Editing a nanobody against the hydrogenase maturation factor HypA

The binder covers a largely helical surface of HypA from Myxococcota, a patch of hydrophobic side chains bordered by charged ones. All structures and binding outcomes here come from computation, and none has been measured.

Target sequence: MHELSITRNIVATVAERARGRTITGVTLKIGELAGIELQALRFCFDVCAEGTCLEGATLNIESIPGRGRCVACDEQVALSAPIAICPCERRARLIIEAGEELLIHSMEVN

Starting nanobody: EVQLVESGGGLVQPGGSLRLSCAASGVGFTVIGMGWFRQAPGKGREFVATHRVYKGEARTNYADSVKGRFTISRDNAGNSVYLQMNSLRAEDTAVYYCLFIVADYLRGGRLYDYWGQGTQVTVSS

Co-folded model of the target and the binder:
């Protein structure tokens, strides 16, 4: 959905930080709740990197599991979707603690 | 401005075939990449196939679930993308979306993605 815009921004950021050096790899941390289709992201990255210092770079994606905490029972709940309600008997609100990340973790230069 | 025209969906029996088409029209752009994605009820959008040309060579990728049954292709002008779907199964029932990534000369040559509105494919006896 927003994968092209995301990858344009990633490529621009990495290219600026590279200061003329060739980039051989980029590692991203992406939460499972971030709403990103990873194969679309990979396709857009290849397209956006062409003609830049990132051309041919390896894209590594580290997936971060979704996790929330119930405000009533204080239990951690594994999340596969951005659900805001705990399955406990109180059905209280969940605070999302992990799974919404979109981070450039590292870049590898030549 | 890019306009997409999708066609080819419908109802088909298991084991049958369908061919989806999607054409990009307009002026001032060049198609850089193309693909097909699908979304079944209650599920997220799923990768099906992508195609682009890199240094004169075609690069295609398929989801494991469709390899050997589906074929992505394009016309010679590169403004139409096709998905030939053979040996269809109930699990292939979904709305199929075409994707174009274009370089837009009227906007400084920047890259833009365009998504079709979706074509329903239903596989049932």
């Amino acid at each position: 959905m927003h994968e092209l815009s995301i990858t344009r921004n990633i490529v621009a950021t990495v290219a600026e930080r590279a200061r003329g050096r060739t980039i051989t790899g980029v590692t991203l941390k992406i939460g499972e709740l971030a709403g990103i289709e990873l194969q679309a992201l990979r396709f857009c990255f290849d397209v956006c990197a062409e003609g830049t210092c990132l051309e041919g770079a390896t894209l590594n994606i580290e997936s971060i599991p979704g996790r929330g905490r119930c405000v009533a029972c204080d239990e951690q709940v594994a999340l596969s979707a951005p659900i805001a309600i705990c399955p406990c008997e109180r059905r209280a609100r969940l605070i999302i603690e992990a799974g919404e990340e979109l981070l450039i973790h590292s870049m590898e230069v030549n | 401005e890019v306009q997409l025209v999708e066609s080819g969906g419908g109802l088909v029996q298991p084991g049958g075939s369908l061919r989806l088409s999607c054409a990009a029209s307009g002026v001032g752009f060049t198609v850089i990449g193309m693909g097909w994605f699908r979304q079944a009820p209650g599920k997220g959008r799923e990768f099906v196939a992508t195609h682009r040309v890199y240094k004169g060579e075609a690069r295609t990728n398929y989801a494991d679930s469709v390899k050997g049954r589906f074929t992505i292709s394009r016309d010679n002008a590169g403004n139409s993308v096709y998905l030939q779907m053979n040996s269809l199964r109930a699990e292939d029932t979904a709305v199929y979306y075409c994707l174009f990534i274009v370089a837009d000369y009227l906007r400084g040559g920047r890259l833009y993605d365009y998504w079709g509105q979706g074509t329903q494919v239903t596989v049932s006896s």

Residues are numbered sequentially along each chain, not by an antibody scheme. Each variant is built on the current lead, at first the starting nanobody, and its edits are kept only if it does better.

The binder's Tyr54, in CDR2, lies against target Glu50 and Glu55 and hydrogen bonds to the latter. Is binding preserved, improved or reduced after Tyr54Pro? It is predicted to be preserved. Proline only grazes Glu50 and loses the hydrogen bond, so that bond seems dispensable.

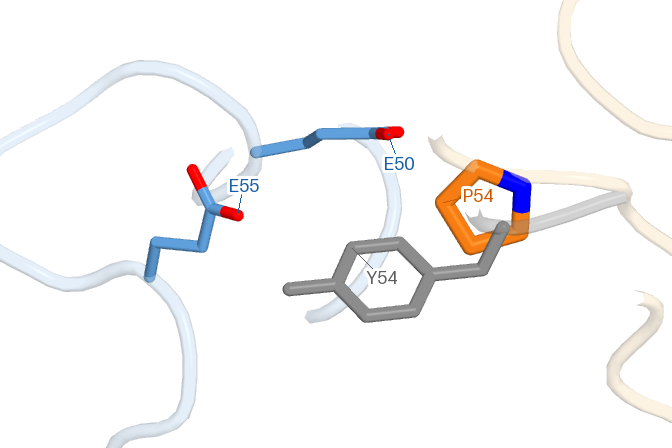
Tyr54Pro beside target Glu50 and Glu55, with the old side chain gray, the new one orange and target residues blue. These views use one predicted model apiece and draw its polar contacts as dashes; some don't hold up in repeat predictions, and the text doesn't count them.

In CDR3, Arg110 sits near the like charge of target Arg8, and Asp113 rests on target Leu4. Would Arg110Gln with Asp113Phe strengthen the grip? No, the predicted grip weakens, and no reliable pose emerges. Any relief of repulsion may be outweighed by the bulky ring, but the edits are not separated.

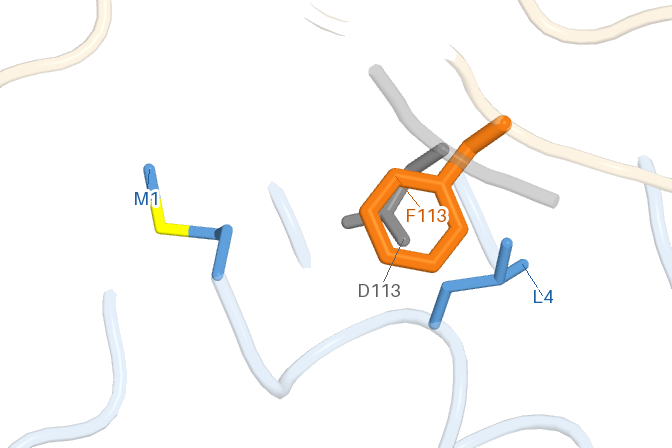
Asp113Phe with target Met1 and Leu4.

Does Asp113Tyr alone, at that contact with target Leu4, improve, impair or maintain binding? It likely impairs it greatly. The complex cannot be modelled with confidence, and a large ring may simply not fit beside the start of the target chain.

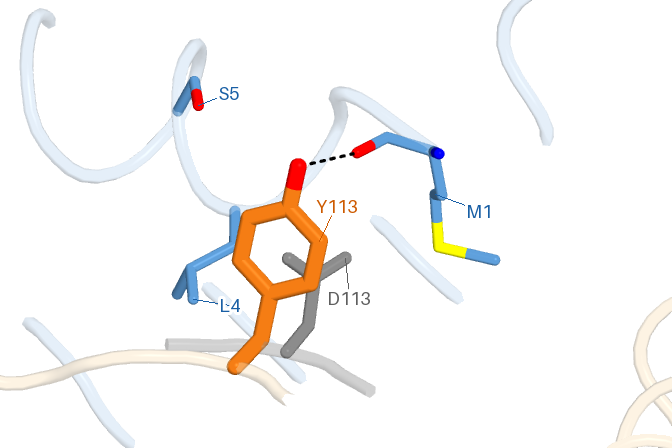
Asp113Tyr with target Met1, Leu4 and Ser5.

What's the likely effect of Asp113Ser, a smaller, neutral residue facing target Leu4? Likely no real change. Serine keeps that contact, suggesting that this position does not need a negative charge.

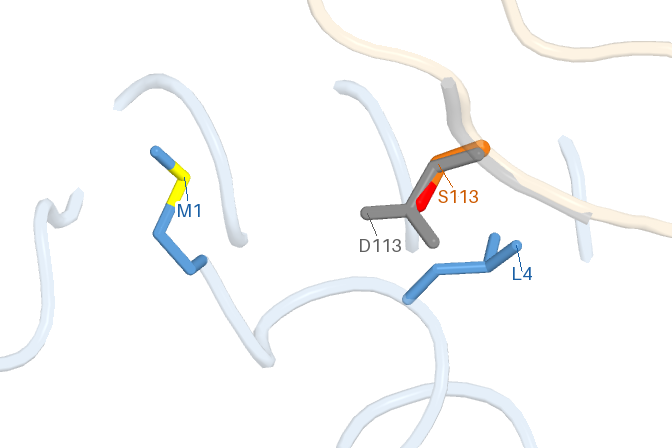
Asp113Ser with target Met1 and Leu4.

CDR3's Leu111 touches target Leu4, Val47 and Cys48 and makes a backbone hydrogen bond with target Arg8. How does Leu111Ile, paired with Tyr54Asp beside target Glu50 and Glu55, alter recognition? Predicted recognition worsens sharply, leaving no dependable pose. Aspartate could repel the glutamates, or isoleucine's branch near the backbone could spoil the fit.

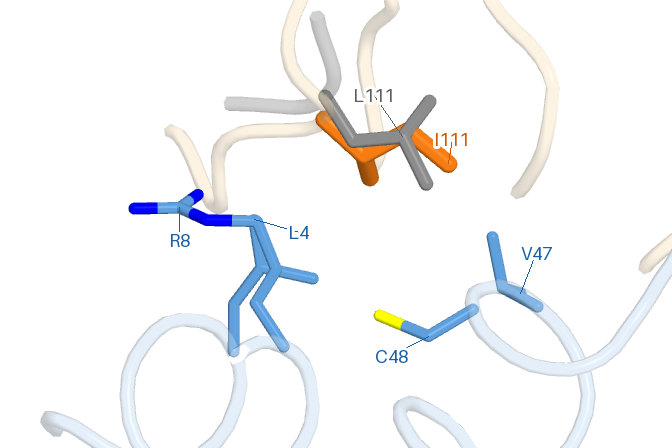
Leu111Ile, overlaid on the earlier design's pose, with target Leu4, Arg8, Val47 and Cys48.

Gly33, in CDR1, just brushes target Phe43. Is binding preserved, improved or reduced after Gly33Phe? It is predicted to be greatly reduced, and the binder's placement becomes uncertain. Glycine's lack of a side chain probably leaves room that a ring would crowd.

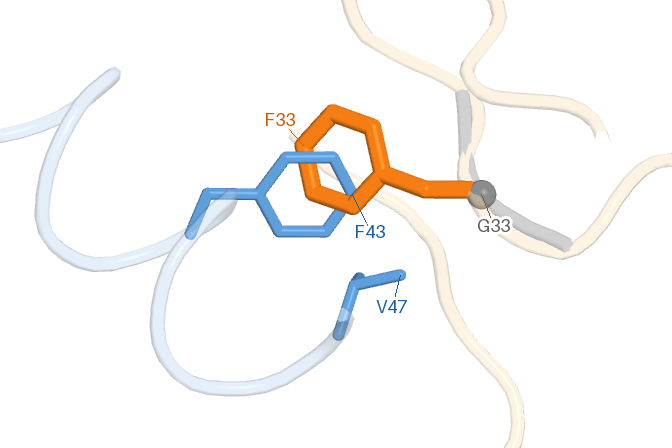
Gly33Phe, overlaid on the earlier design's pose, with target Phe43 and Val47.

Would Tyr54Asn, replacing the ring on target Glu50 and Glu55 with an amide, strengthen the grip? No, it weakens the modelled grip. Asparagine hardly reaches either glutamate. Since proline also loses contact and is tolerated, the contacts alone do not explain this.

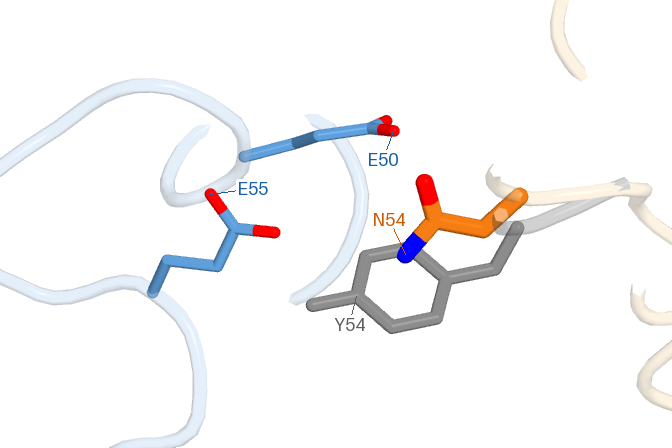
Tyr54Asn with target Glu50 and Glu55.

Lys55, in the binder's CDR2, forms a salt bridge with the target's Glu55. Does Lys55Arg improve, impair or maintain binding? It likely maintains it. Arginine makes the same bridge, so either positive side chain appears to serve.

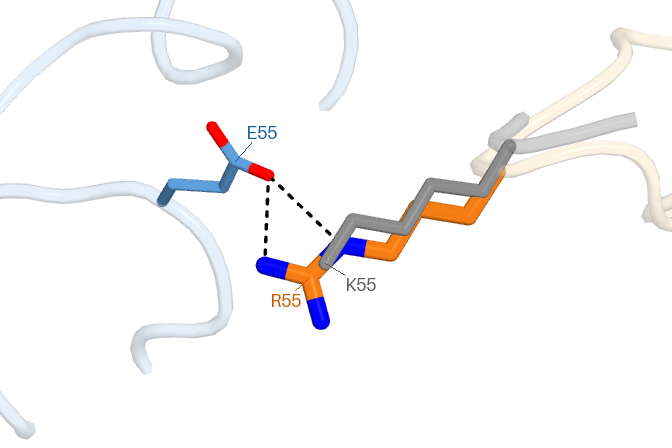
Binder edit Lys55Arg with target Glu55.

CDR2's Arg52 lies on target Phe43 and Asp46 and forms a salt bridge with target Glu50. What's the likely effect of Arg52His together with Tyr54Asp, next to target Glu50 and Glu55? Likely a loss in binding. Histidine keeps the packing and adds target Val47, but the bridge is gone and aspartate faces two like charges. Both edits plausibly suit this acidic edge poorly.

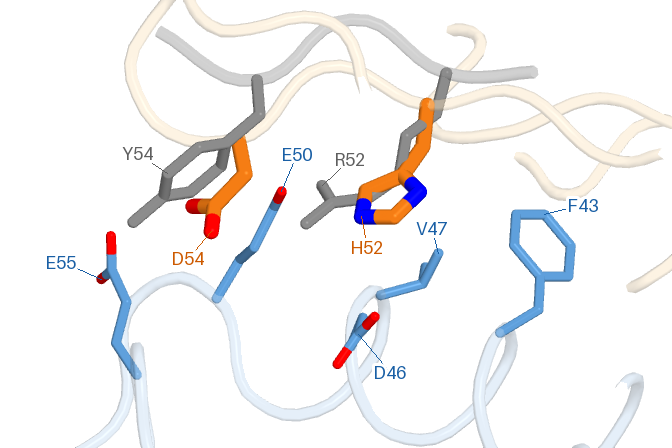
Arg52His and Tyr54Asp with target Phe43, Asp46, Val47, Glu50 and Glu55.

How is recognition altered by Gly33Tyr, where glycine skims target Phe43, combined with Tyr54Arg at target Glu50 and Glu55? It is predicted to worsen severely, with no trustworthy pose. Arginine might seem suited to glutamates, but a ring at 33 could account for the loss, as phenylalanine there suggests.

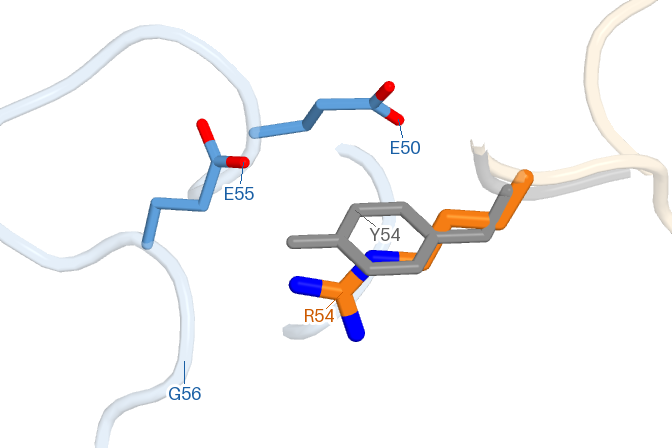
Tyr54Arg, overlaid on the earlier design's pose, with target Glu50, Glu55 and Gly56.

The binder's Thr50, in CDR2, presses on target Phe43, as Asp113 does on target Leu4. Is binding preserved, improved or reduced after Thr50Asp with Asp113Ala? Computed binding is much reduced, and the pose is unresolved. Burying a charge against phenylalanine is the likelier cause, since 113 tolerates serine, though neither edit is tested alone.

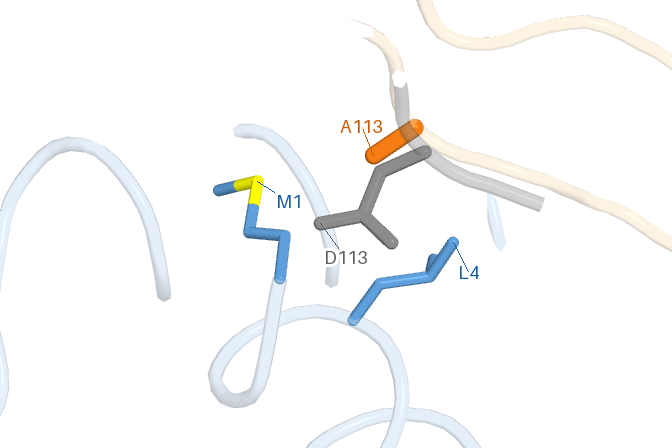
Asp113Ala with target Met1 and Leu4.

Would Arg110His, removing the positive charge near target Arg8, strengthen the grip? No, predicted binding stays roughly where it was. Histidine makes no lasting target contact, which suggests the repulsion costs little.

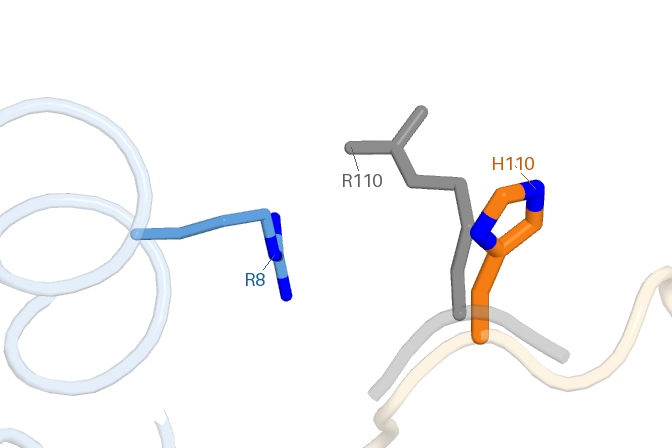
Arg110His with target Arg8.

Thr30, in CDR1, has no consistent target contact, and Tyr112, in CDR3, only grazes target Leu4. Do Thr30Ser and Tyr112Gln together improve, impair or maintain binding? They likely improve it, and this variant becomes the current lead. Neither new residue touches more than before, but the binder's Leu99 and Asp113 now meet target Met1, and Arg110 rests on target Arg8. Meanwhile Leu99 leaves target Phe43, and the binder's Ile101 leaves target Val47. CDR3 may have resettled, though neither edit can be credited separately.

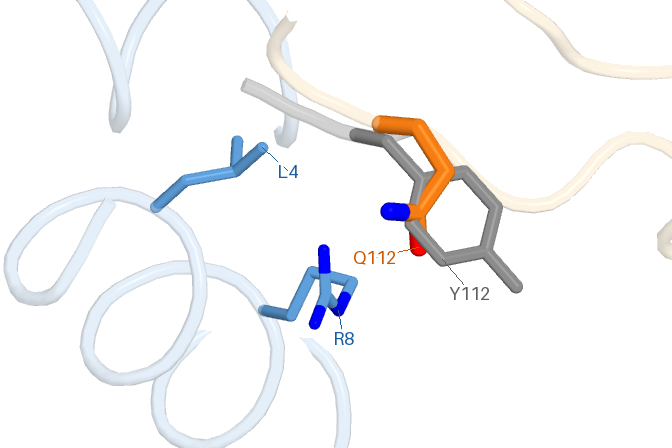
Tyr112Gln with target Leu4 and Arg8.

CDR2's Val53 makes glancing contact with target Glu50, while Tyr54 covers target Glu50 and Glu55. What's the likely effect of Val53Ile with Tyr54Arg? Likely a large loss in binding. Isoleucine holds no contact, and arginine scarcely meets the glutamates and forms no salt bridge. Opposite charge probably helps only when it is well placed.

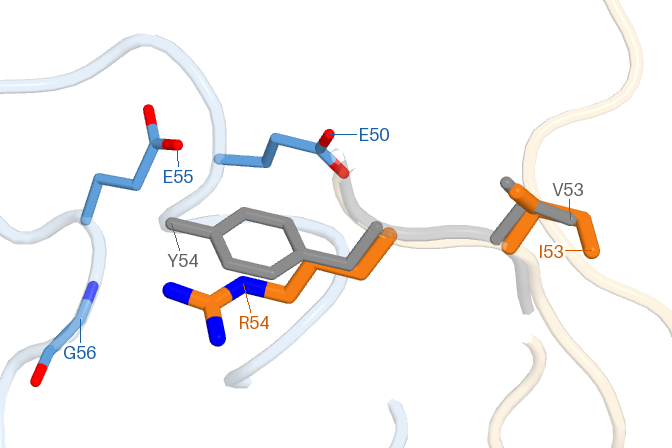
Tyr54Arg and Val53Ile with target Glu50, Glu55 and Gly56.

CDR3's Ile101 sits on target Leu4 and Phe43, and Arg110 on target Arg8. How do Ile101Met and Arg110Pro alter recognition? It worsens in the prediction. Methionine keeps both partners, while proline is almost clear of Arg8. Proline may strain the loop, or flexible methionine may fit less snugly.

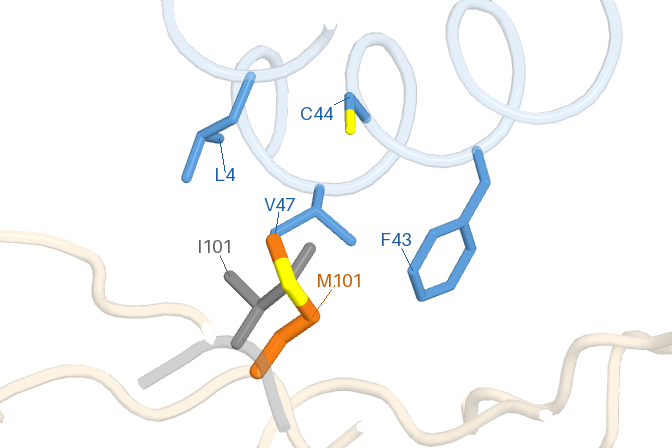
Ile101Met with target Leu4, Phe43, Cys44 and Val47.

Ile32, in CDR1, rests against target Val47. Is binding preserved, improved or reduced after Ile32Arg? It is predicted to improve, so the current lead now carries Thr30Ser, Tyr112Gln and Ile32Arg. Arginine only lightly touches target Val47 and Glu50. No salt bridge to it appears, so a general attraction to the acidic edge is a tentative explanation.

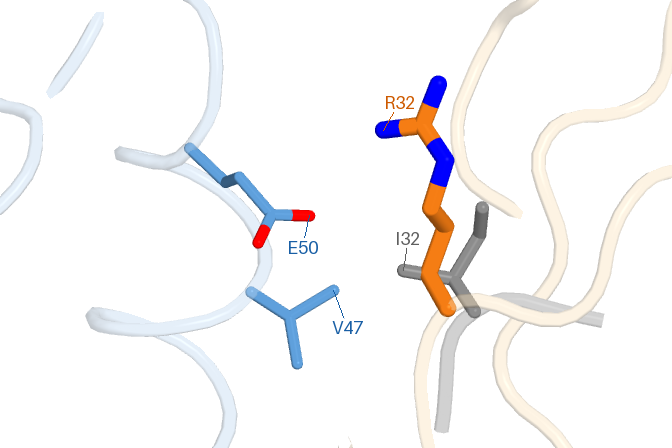
Ile32Arg with target Val47 and Glu50.

In this lead, Leu111 nestles against target Val47 and Cys48. Would Leu111Trp strengthen the grip? No, the predicted grip is far weaker. Tryptophan adds contact with target Leu4 and Arg8, including a backbone hydrogen bond to the latter. The extra contacts do not explain the loss, but the site may be particular about shape.

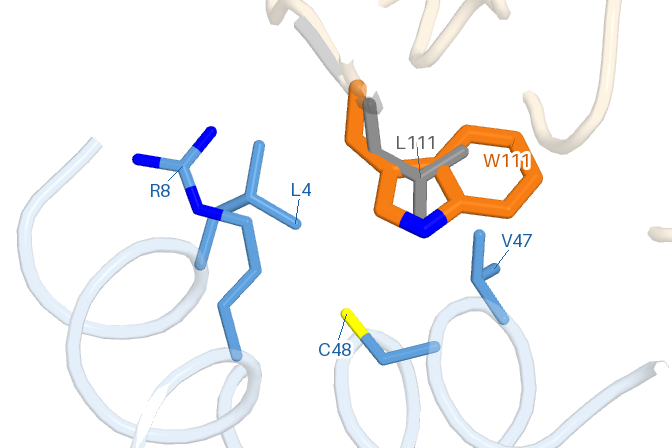
Leu111Trp with target Leu4, Arg8, Val47 and Cys48.

Does Tyr54Phe, which removes the hydroxyl from the ring lying on target Glu50 and hydrogen bonding to target Glu55, improve, impair or maintain binding? It likely maintains it. The ring still covers both glutamates. The hydrogen bond goes, as does the binder's salt bridge from Arg52 to Glu50, and neither seems essential here.

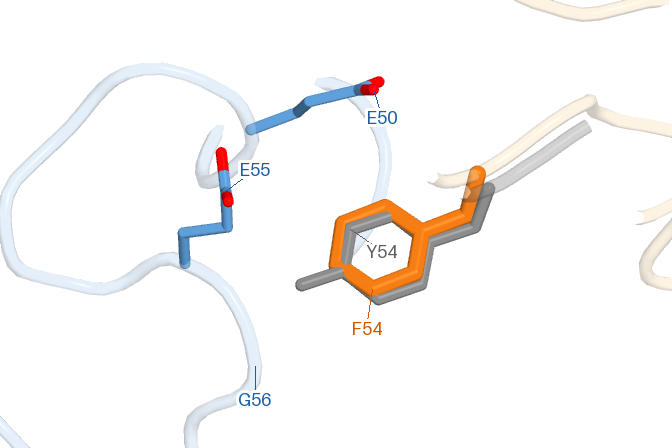
Tyr54Phe with target Glu50, Glu55 and Gly56.

The best design overall carries Thr30Ser, Ile32Arg and Tyr112Gln. It is predicted to bind far better than the starting nanobody, with a confidently modelled interface.

Final nanobody: EVQLVESGGGLVQPGGSLRLSCAASGVGFSVRGMGWFRQAPGKGREFVATHRVYKGEARTNYADSVKGRFTISRDNAGNSVYLQMNSLRAEDTAVYYCLFIVADYLRGGRLQDYWGQGTQVTVSS

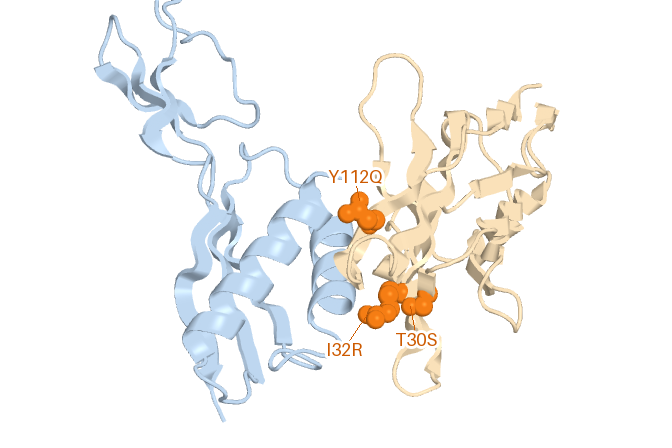
The final complex, with the target pale blue, the binder pale orange and side chains that differ from the start as orange spheres.

The predictions favor a binder that covers the target's hydrophobic patch with modestly sized side chains: Thr50 on target Phe43, Ile101 on target Leu4 and Phe43, and Leu111 on target Val47 and Cys48. The binder's Leu99, Asp113 and Trp115 gather around target Met1, and serine also serves at 113. Framework Phe37 and Phe47, never edited, both cover target Ala40.

At the acidic edge, the predictions favor positive charge at binder position 32 and keeping Arg52, which bridges to target Asp46 and Glu50 in the final model. Lysine or arginine suits binder position 55, and tyrosine, phenylalanine or proline suits 54. Ser30 and Gln112 are favored as a pair, despite hardly touching the target.

They argue against large rings at binder positions 33, 111 and 113, and against asparagine at 54. Aspartate at 50 or 54 and arginine at 54 also look risky, though each appears only alongside another edit.